Researcher: The target is the single-stranded DNA-binding protein from Candidatus Binatus sp.

Target sequence: MTGNRIEIDGRLLGQPQVRITPAGTPVLRFTVECGTPGEELRLGIVMTGEAALTAEKVLELGRQVKVIGRMRALKGSFKTDAGFEVVAASIEPTEPE

Starting minibinder sequence: NEDEELEGLTEEQRQEVFQSALRQALQLMALATGRKSVNIKLNITFDGSLEELKRDVREFRETLRRILAAQ

Here is the predicted structure of the unmutated complex.
Amino acid sequence: MTGNRIEIDGRLLGQPQVRITPAGTPVLRFTVECGTPGEELRLGIVMTGEAALTAEKVLELGRQVKVIGRMRALKGSFKTDAGFEVVAASIEPTEPE
Amino acid sequence: NEDEELEGLTEEQRQEVFQSALRQALQLMALATGRKSVNIKLNITFDGSLEELKRDVREFRETLRRILAAQ
């Protein structure tokens, strides 16, 4: 992976959602909260392809994960408080510490 | 002039500039939405070209401006 890279340890804030594009590509989306209590950062995560289906099987609300991906600035009209997202290359469940 | 500031940076300097720009944008976004950021838990690296750095930094700053203006 070249370019920018971000590694996040956090937990899912909601149920992960999978949608299938008209071209047949799976797209997984969820939000991860990272940081210490009172100083949390929330980031939207997106993953595409067969890896997204595999990741969905092990993800659920509140699951602790490590996400490695590329930070991307969002364009256009998305949610008012969502300006960035992570395009995930890998998502791995982790144990709570 | 921001693009001119980025000319001549080494690979290490490009990484430092990217990390600083992204951490700043995320921190300000969190503050604008009433949340704090925890920069020390984010591992941020950059090994792209100068052109990719210019693009990313500009996009992060523009996106932050739009979020703050909408508040």

Modeller: All the structures and binding effects here come from computation rather than measurement.

Researcher: The first mutant combines Met29Lys and Glu59Tyr. In the binder, Met29 on helix 2 rests against the target's Phe84, while Glu59 on helix 3 grazes target Ala73 and Lys75. How does the pair alter recognition?

Modeller: Predicted recognition worsens, so the starting design remains the running best. The mutant has no reliable bound arrangement from which to read contacts. A charged lysine may suit the greasy surface of Phe84 less well than methionine, but either substitution could be responsible.

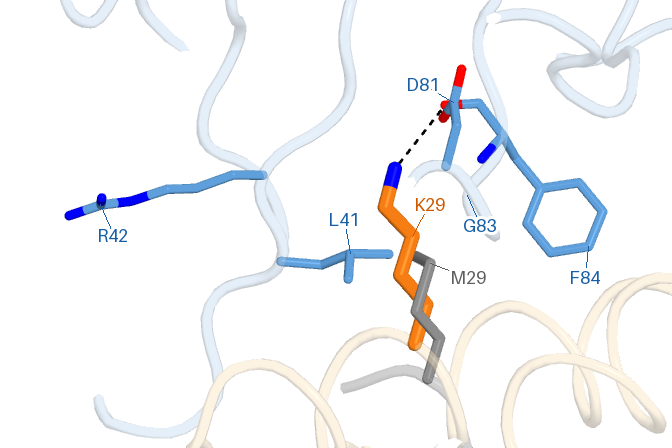
Binder substitution Met29Lys, with the old side chain in gray, the new one in orange, and target Leu41, Arg42, Asp81, Gly83 and Phe84 in blue. These views use one predicted model apiece and draw its polar contacts as dashes; only those that persist from model to model count as bonds in the text.

Researcher: Thr33, on the binder's helix 2, only brushes target Asp81. Does Thr33Gln improve binding?

Modeller: Yes, in the prediction, and this becomes the running best. Gln33 lies against target Arg42 and hydrogen-bonds to its backbone, probably because the longer side chain carries a polar group far enough. Among other shifts, binder Asn39 gains backbone hydrogen bonds with target Thr36 and Glu39, and binder Arg35 no longer sits near the like charge of Arg42.

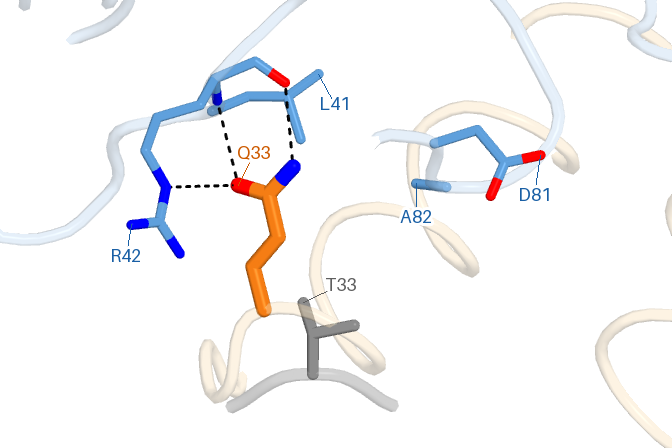
Thr33Gln beside target Leu41, Arg42, Asp81 and Ala82.

Researcher: Asn43, on the binder's strand, pairs backbone to backbone with target Glu7 and also hydrogen-bonds to it by side chain. Does Asn43Ile bind more tightly or more loosely than the running best?

Modeller: Neither; it is predicted to bind about as well and is set aside. Ile43 keeps the backbone pairing and packing with Glu7, so the side-chain bond appears dispensable. Elsewhere, binder Arg35 again approaches target Arg42, and binder Glu59 loses a salt bridge to target Lys75.

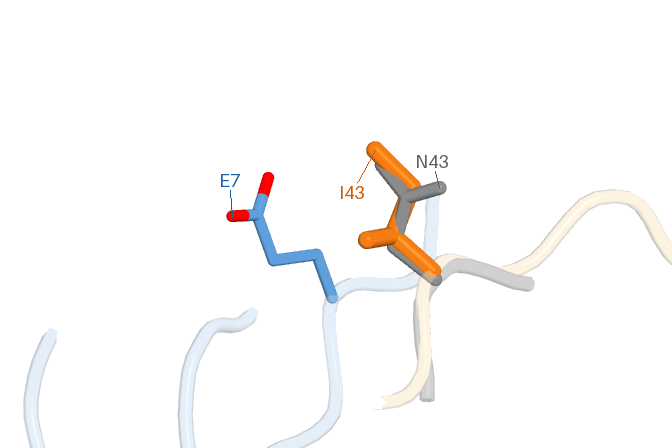
Asn43Ile beside target Glu7.

Researcher: Binder Thr45 pairs with the backbone of target Arg5, and Phe60, on helix 3, sits against target Met71, Ala73 and Phe84. How do Thr45Trp and Phe60Asn together alter recognition?

Modeller: Predicted recognition becomes far worse, and both are dropped. No dependable complex emerges. Replacing an aromatic ring with a small amide plausibly leaves that hydrophobic patch poorly covered, although the bulky tryptophan could also disturb the strand.

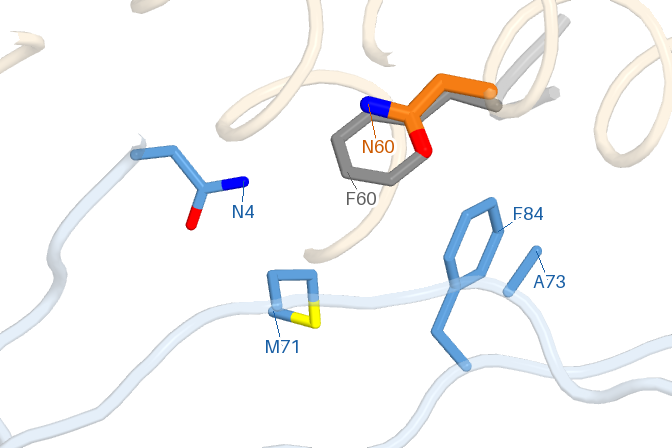
Phe60Asn among target Asn4, Met71, Ala73 and Phe84.

Researcher: Leu64, also on the binder's helix 3, leans on target Phe84. Does Leu64Thr improve binding?

Modeller: Yes, computed binding improves, and Thr64 joins Gln33 in the running best. The smaller, more polar threonine hardly reaches Phe84, and nothing new forms elsewhere, so the contacts do not explain the gain.

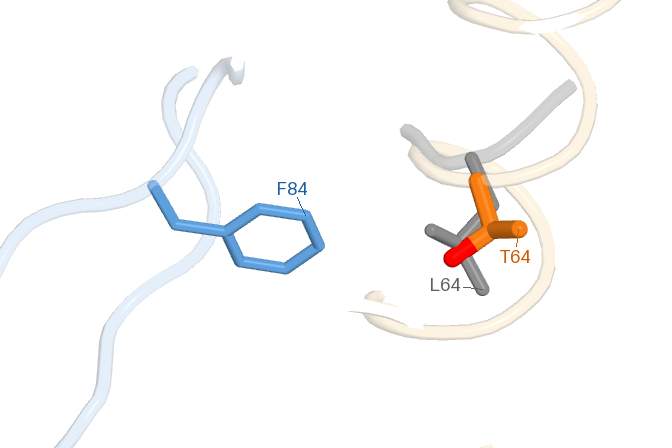
Leu64Thr next to target Phe84.

Researcher: Phe46, on the binder's strand, covers target Gly3 and Asn4. Is binding tighter or looser with Phe46Tyr?

Modeller: Neither; modelled binding is about the same, so Phe46 stays. Tyrosine covers the same residues, suggesting that the ring does the work and the hydroxyl adds little. New packing elsewhere, against target Leu41 and Arg72, brings no evident benefit.

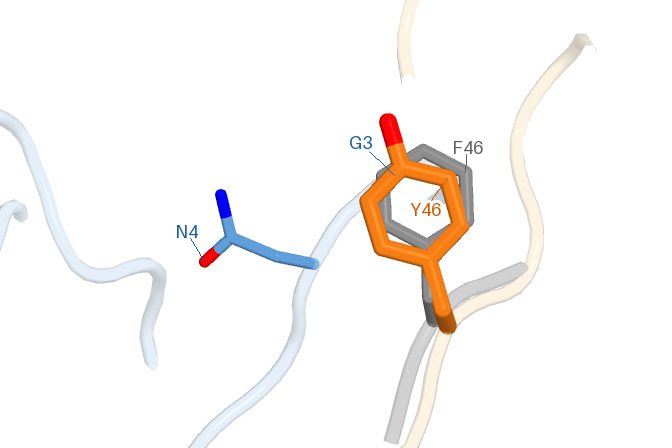
Phe46Tyr with target Gly3 and Asn4.

Researcher: In the running best, Leu26 on helix 2 contacts target Leu41. How does Leu26Ile alter recognition?

Modeller: Predicted recognition is essentially unchanged, and Leu26 is retained. Isoleucine still meets Leu41, with some reshuffling of hydrophobic contacts elsewhere. This spot seems to accept either branching pattern in a nonpolar side chain of this size.

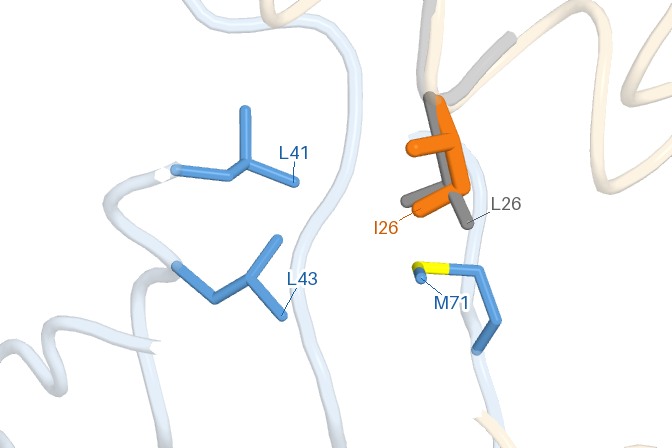
Leu26Ile near target Leu41, Leu43 and Met71.

Researcher: The binder's loop residue Asn39 makes backbone hydrogen bonds with target Thr36 and Glu39, plus a further bond to Thr36. Arg66, on helix 3, skims target Leu74. Does combining Asn39Gln with Arg66Trp improve binding?

Modeller: No, it makes predicted binding worse, and neither is kept. Neither new residue holds a lasting contact with the target, and binder Ser37 loses its hydrogen bond to target Glu39. Loosening of this loop is a likely cause, though the effects of the two substitutions cannot be separated.

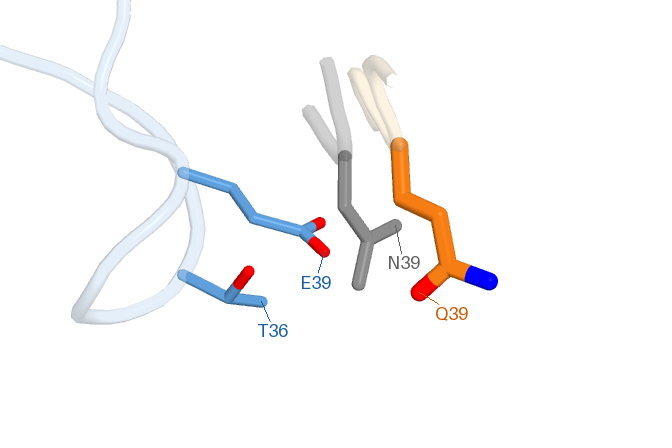
Asn39Gln beside target Thr36 and Glu39.

Researcher: Binder Phe60 spans target Met71 and Phe84. Does Phe60Leu alone bind more tightly or more loosely than the running best?

Modeller: More loosely, by prediction, so Phe60 stays. Leucine touches Phe84 but loses Met71, and binder Asn39 loses its backbone bonds to the target. Position 60 probably needs a shape that reaches both hydrophobic residues.

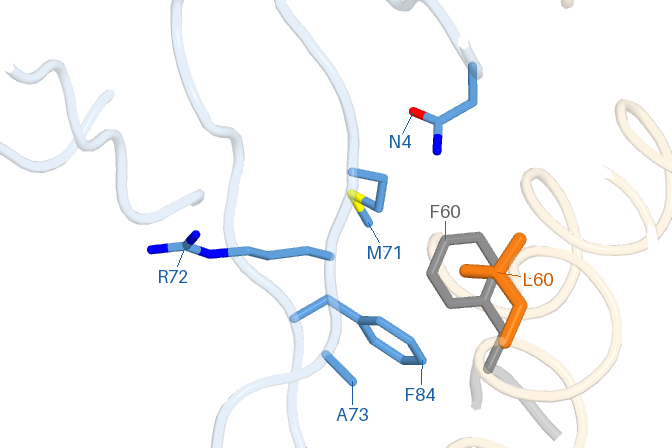
Phe60Leu among target Asn4, Met71, Arg72, Ala73 and Phe84.

Researcher: Binder Gln33 lies along target Arg42 and bonds to its backbone. How does Gln33Asn alter recognition?

Modeller: Recognition is predicted to worsen, and Gln33 remains. Asn33 gives up Arg42 and settles against target Asp81, while the binder's loop loses contacts with target Cys34, Gly35 and Thr36. Asparagine offers the same amide on a chain one carbon shorter. Together with the original threonine, that points to reach as the requirement.

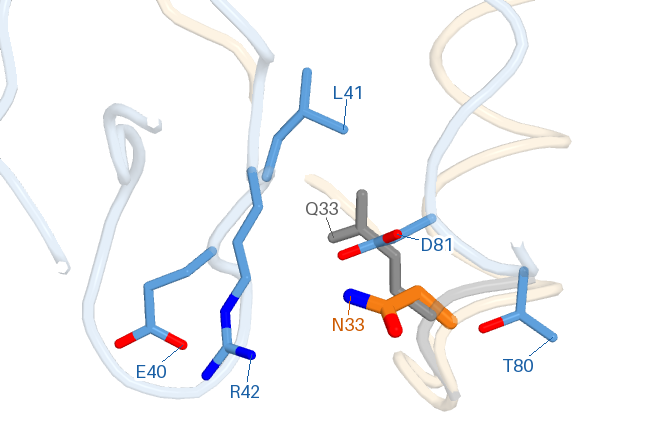
Gln33Asn with target Glu40, Leu41, Arg42, Thr80 and Asp81.

Researcher: Binder Asn43 still makes backbone and side-chain hydrogen bonds with target Glu7. With Thr64 now present, does Asn43Ile improve binding?

Modeller: Yes, predicted binding improves, and Ile43 enters the running best. It again keeps the backbone pairing and packing without the side-chain bond, and binder Met29 gains contact with target Leu41. Isoleucine's branching favors strands, which may help, but the same substitution is neutral in the earlier background. Any benefit seems to depend on context, and the local contacts do not show why.

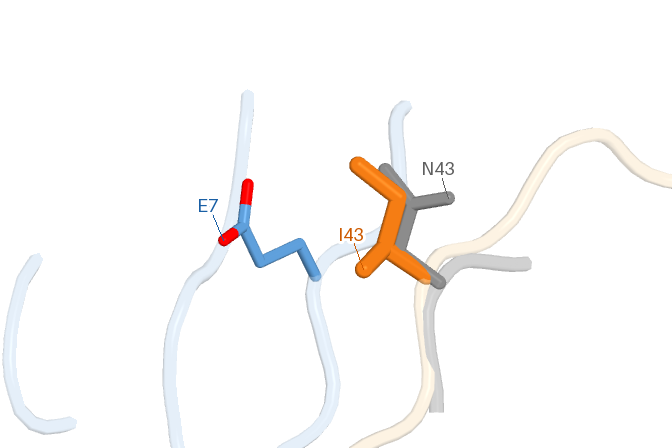
Asn43Ile alongside target Glu7.

Researcher: On the binder's helix 2, Leu22 touches target Met71, while Leu28 has no persistent target contact. Is binding tighter or looser with Leu22Val and Leu28Ala?

Modeller: Far tighter, as modelled, and both are carried forward. Val22 meets target Ile6 as well as Met71, while Ala28 stays off the interface. Binder Ile40 and Ile44 gain contacts with target Ile8 and Ile6 respectively, although binder Leu42 leaves Ile6 and Glu59 loses its packing against target Ala73. The compact valine may let helix and strand settle more snugly on this hydrophobic surface, but neither substitution can take the credit alone.

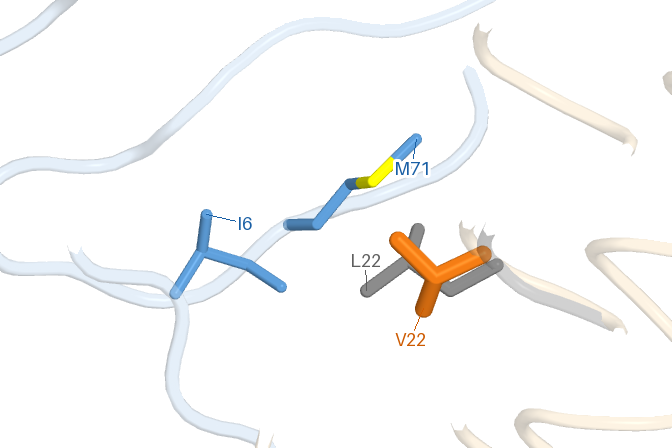
Leu22Val near target Ile6 and Met71.

Researcher: Asp47, in the loop after the binder's strand, makes a backbone hydrogen bond with target Gly3. How does Asp47Val alter recognition?

Modeller: Computed recognition is about the same, so Asp47 stays. Valine keeps that bond, though binder Val22 loses touch with target Met71. A contact made through the backbone presumably has little need of the side chain's charge.

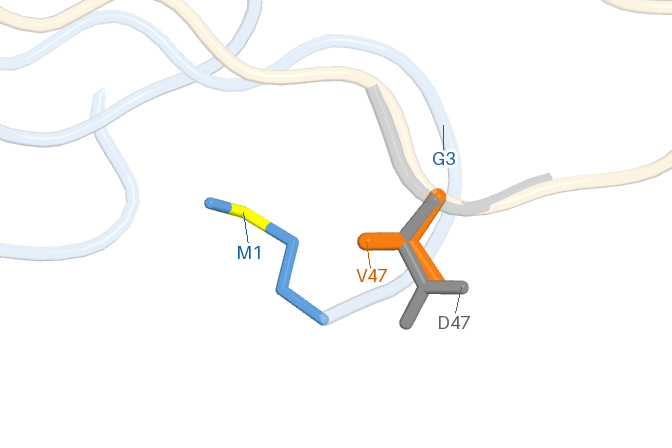
Asp47Val beside target Met1 and Gly3.

Researcher: Glu59, on the binder's helix 3, now rests against target Lys75 and forms a salt bridge with it. Does Glu59Ala improve binding?

Modeller: No, it is predicted to be roughly neutral, and Glu59 is kept. Alanine loses the bridge and only grazes target Ala73, while binder Val22 and Ile44 lose contact with target Ile6. The bridge may be worth little because water competes well for charged groups.

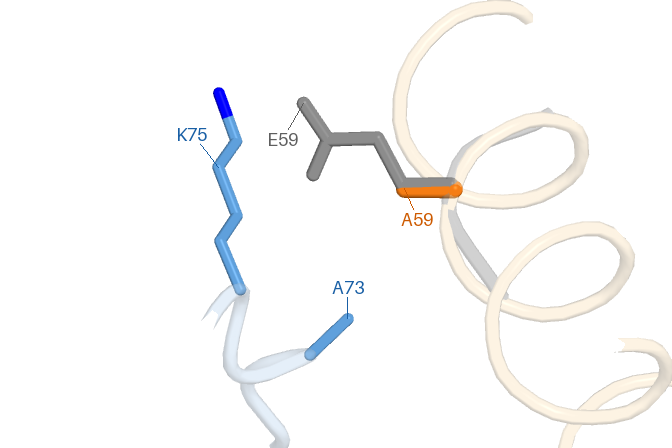
Glu59Ala near target Ala73 and Lys75.

Researcher: Ala25, on the binder's helix 2, sits against target Phe84. Does Ala25Arg bind more tightly or more loosely than the running best?

Modeller: It is expected to bind more loosely, so Ala25 stays. Arginine contacts target Met71, hydrogen-bonds to the backbones of target Arg72 and Ala73, and forms a salt bridge with target Glu85. However, its position no longer contacts Phe84, binder Val22 loses target Ile6 and Met71, and binder Ile44 also loses Ile6. The added polar bonds probably cannot repay the cost of wedging a long, charged side chain into hydrophobic packing.

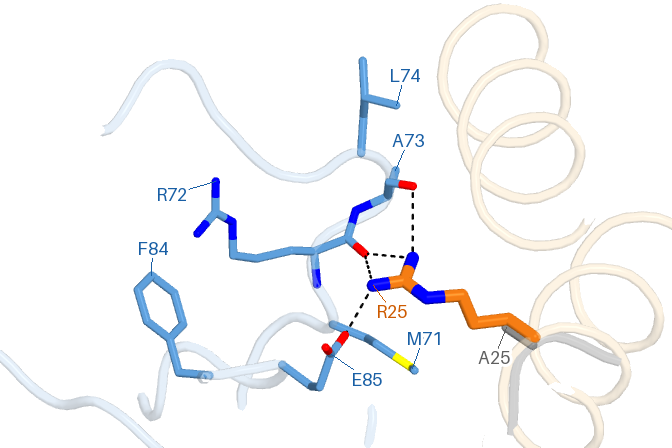
Ala25Arg among target Met71, Arg72, Ala73, Leu74, Phe84 and Glu85.

Researcher: On the binder's helix 3, Phe60 contacts target Met71 and Phe84, and Thr63 contacts target Ala73, Gly83 and Phe84. How do Phe60Ile and Thr63Gln together alter recognition?

Modeller: Predicted recognition hardly changes, and the running best stands. Unlike leucine, Ile60 holds both Met71 and Phe84. Gln63 keeps threonine's contacts and adds a hydrogen bond to the backbone of Gly83, while some packing is lost elsewhere. This fits the idea that position 60 needs to span the patch, although a gain from one substitution could mask a loss from the other.

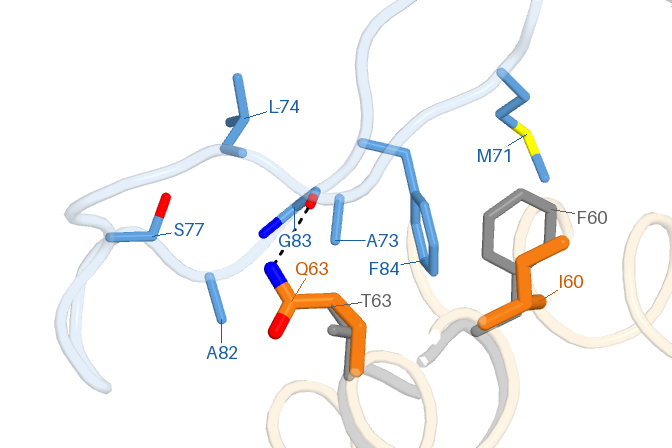
Thr63Gln and Phe60Ile with target residues including Met71, Ala73, Gly83 and Phe84.

Researcher: Binder Asp47 still pairs with the backbone of target Gly3. Does Asp47Asn improve binding?

Modeller: No, the predicted effect is roughly neutral, and Asp47 remains. Asparagine makes the same backbone bond. Acidic, amide and nonpolar side chains all fare alike here, suggesting that the backbone is what counts.

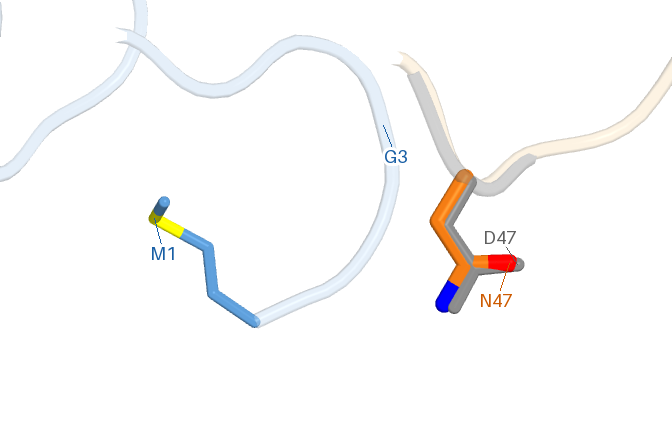
Asp47Asn beside target Met1 and Gly3.

Researcher: Which design is best overall?

Modeller: The one carrying Leu22Val, Leu28Ala, Thr33Gln, Asn43Ile and Leu64Thr. It is predicted to bind far better than the start, with a confidently modelled interface.

Its sequence: NEDEELEGLTEEQRQEVFQSAVRQALQAMALAQGRKSVNIKLIITFDGSLEELKRDVREFRETTRRILAAQ

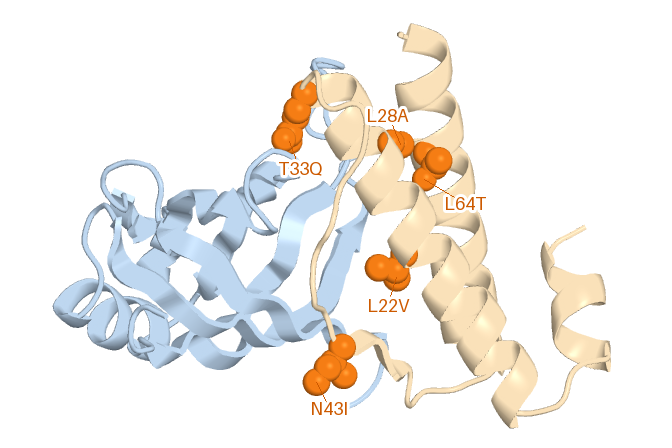
The whole final complex, with the target in pale blue, the binder in pale orange and side chains that differ from the start as orange spheres.

Researcher: What does this target want from a binder?

Modeller: The predictions favor backbone pairing beside close hydrophobic packing. Binder positions 43, 45 and 47 pair with target Glu7, Arg5 and Gly3. Isoleucine at 43 matches or beats asparagine, either phenylalanine or tyrosine serves at 46, and 47 tolerates varied chemistry.

Nonpolar binder residues at 22, 25, 26, 29, 40, 42, 44 and 60 cover target Ile6, Ile8, Leu41, Leu43, Met71 and Phe84. The favored choices are valine at 22 together with alanine at 28, a small residue at 25, leucine or isoleucine at 26, and a side chain at 60 that spans Met71 and Phe84. Nearby, threonine is preferred to leucine at 64, for unclear reasons.

Among polar contacts, the predictions favor glutamine at binder position 33, long enough to reach the backbone of target Arg42, and a loop that keeps binder Asn39 bonded to target Thr36 and Glu39. The salt bridge from binder Glu59 appears optional. They argue against shortening Gln33, placing arginine at 25 or using leucine at 60. Met29Lys with Glu59Tyr, Thr45Trp with Phe60Asn, and Asn39Gln with Arg66Trp are disfavored as pairs. Extra polar bonds appear to be a poor trade when they displace the hydrophobic packing.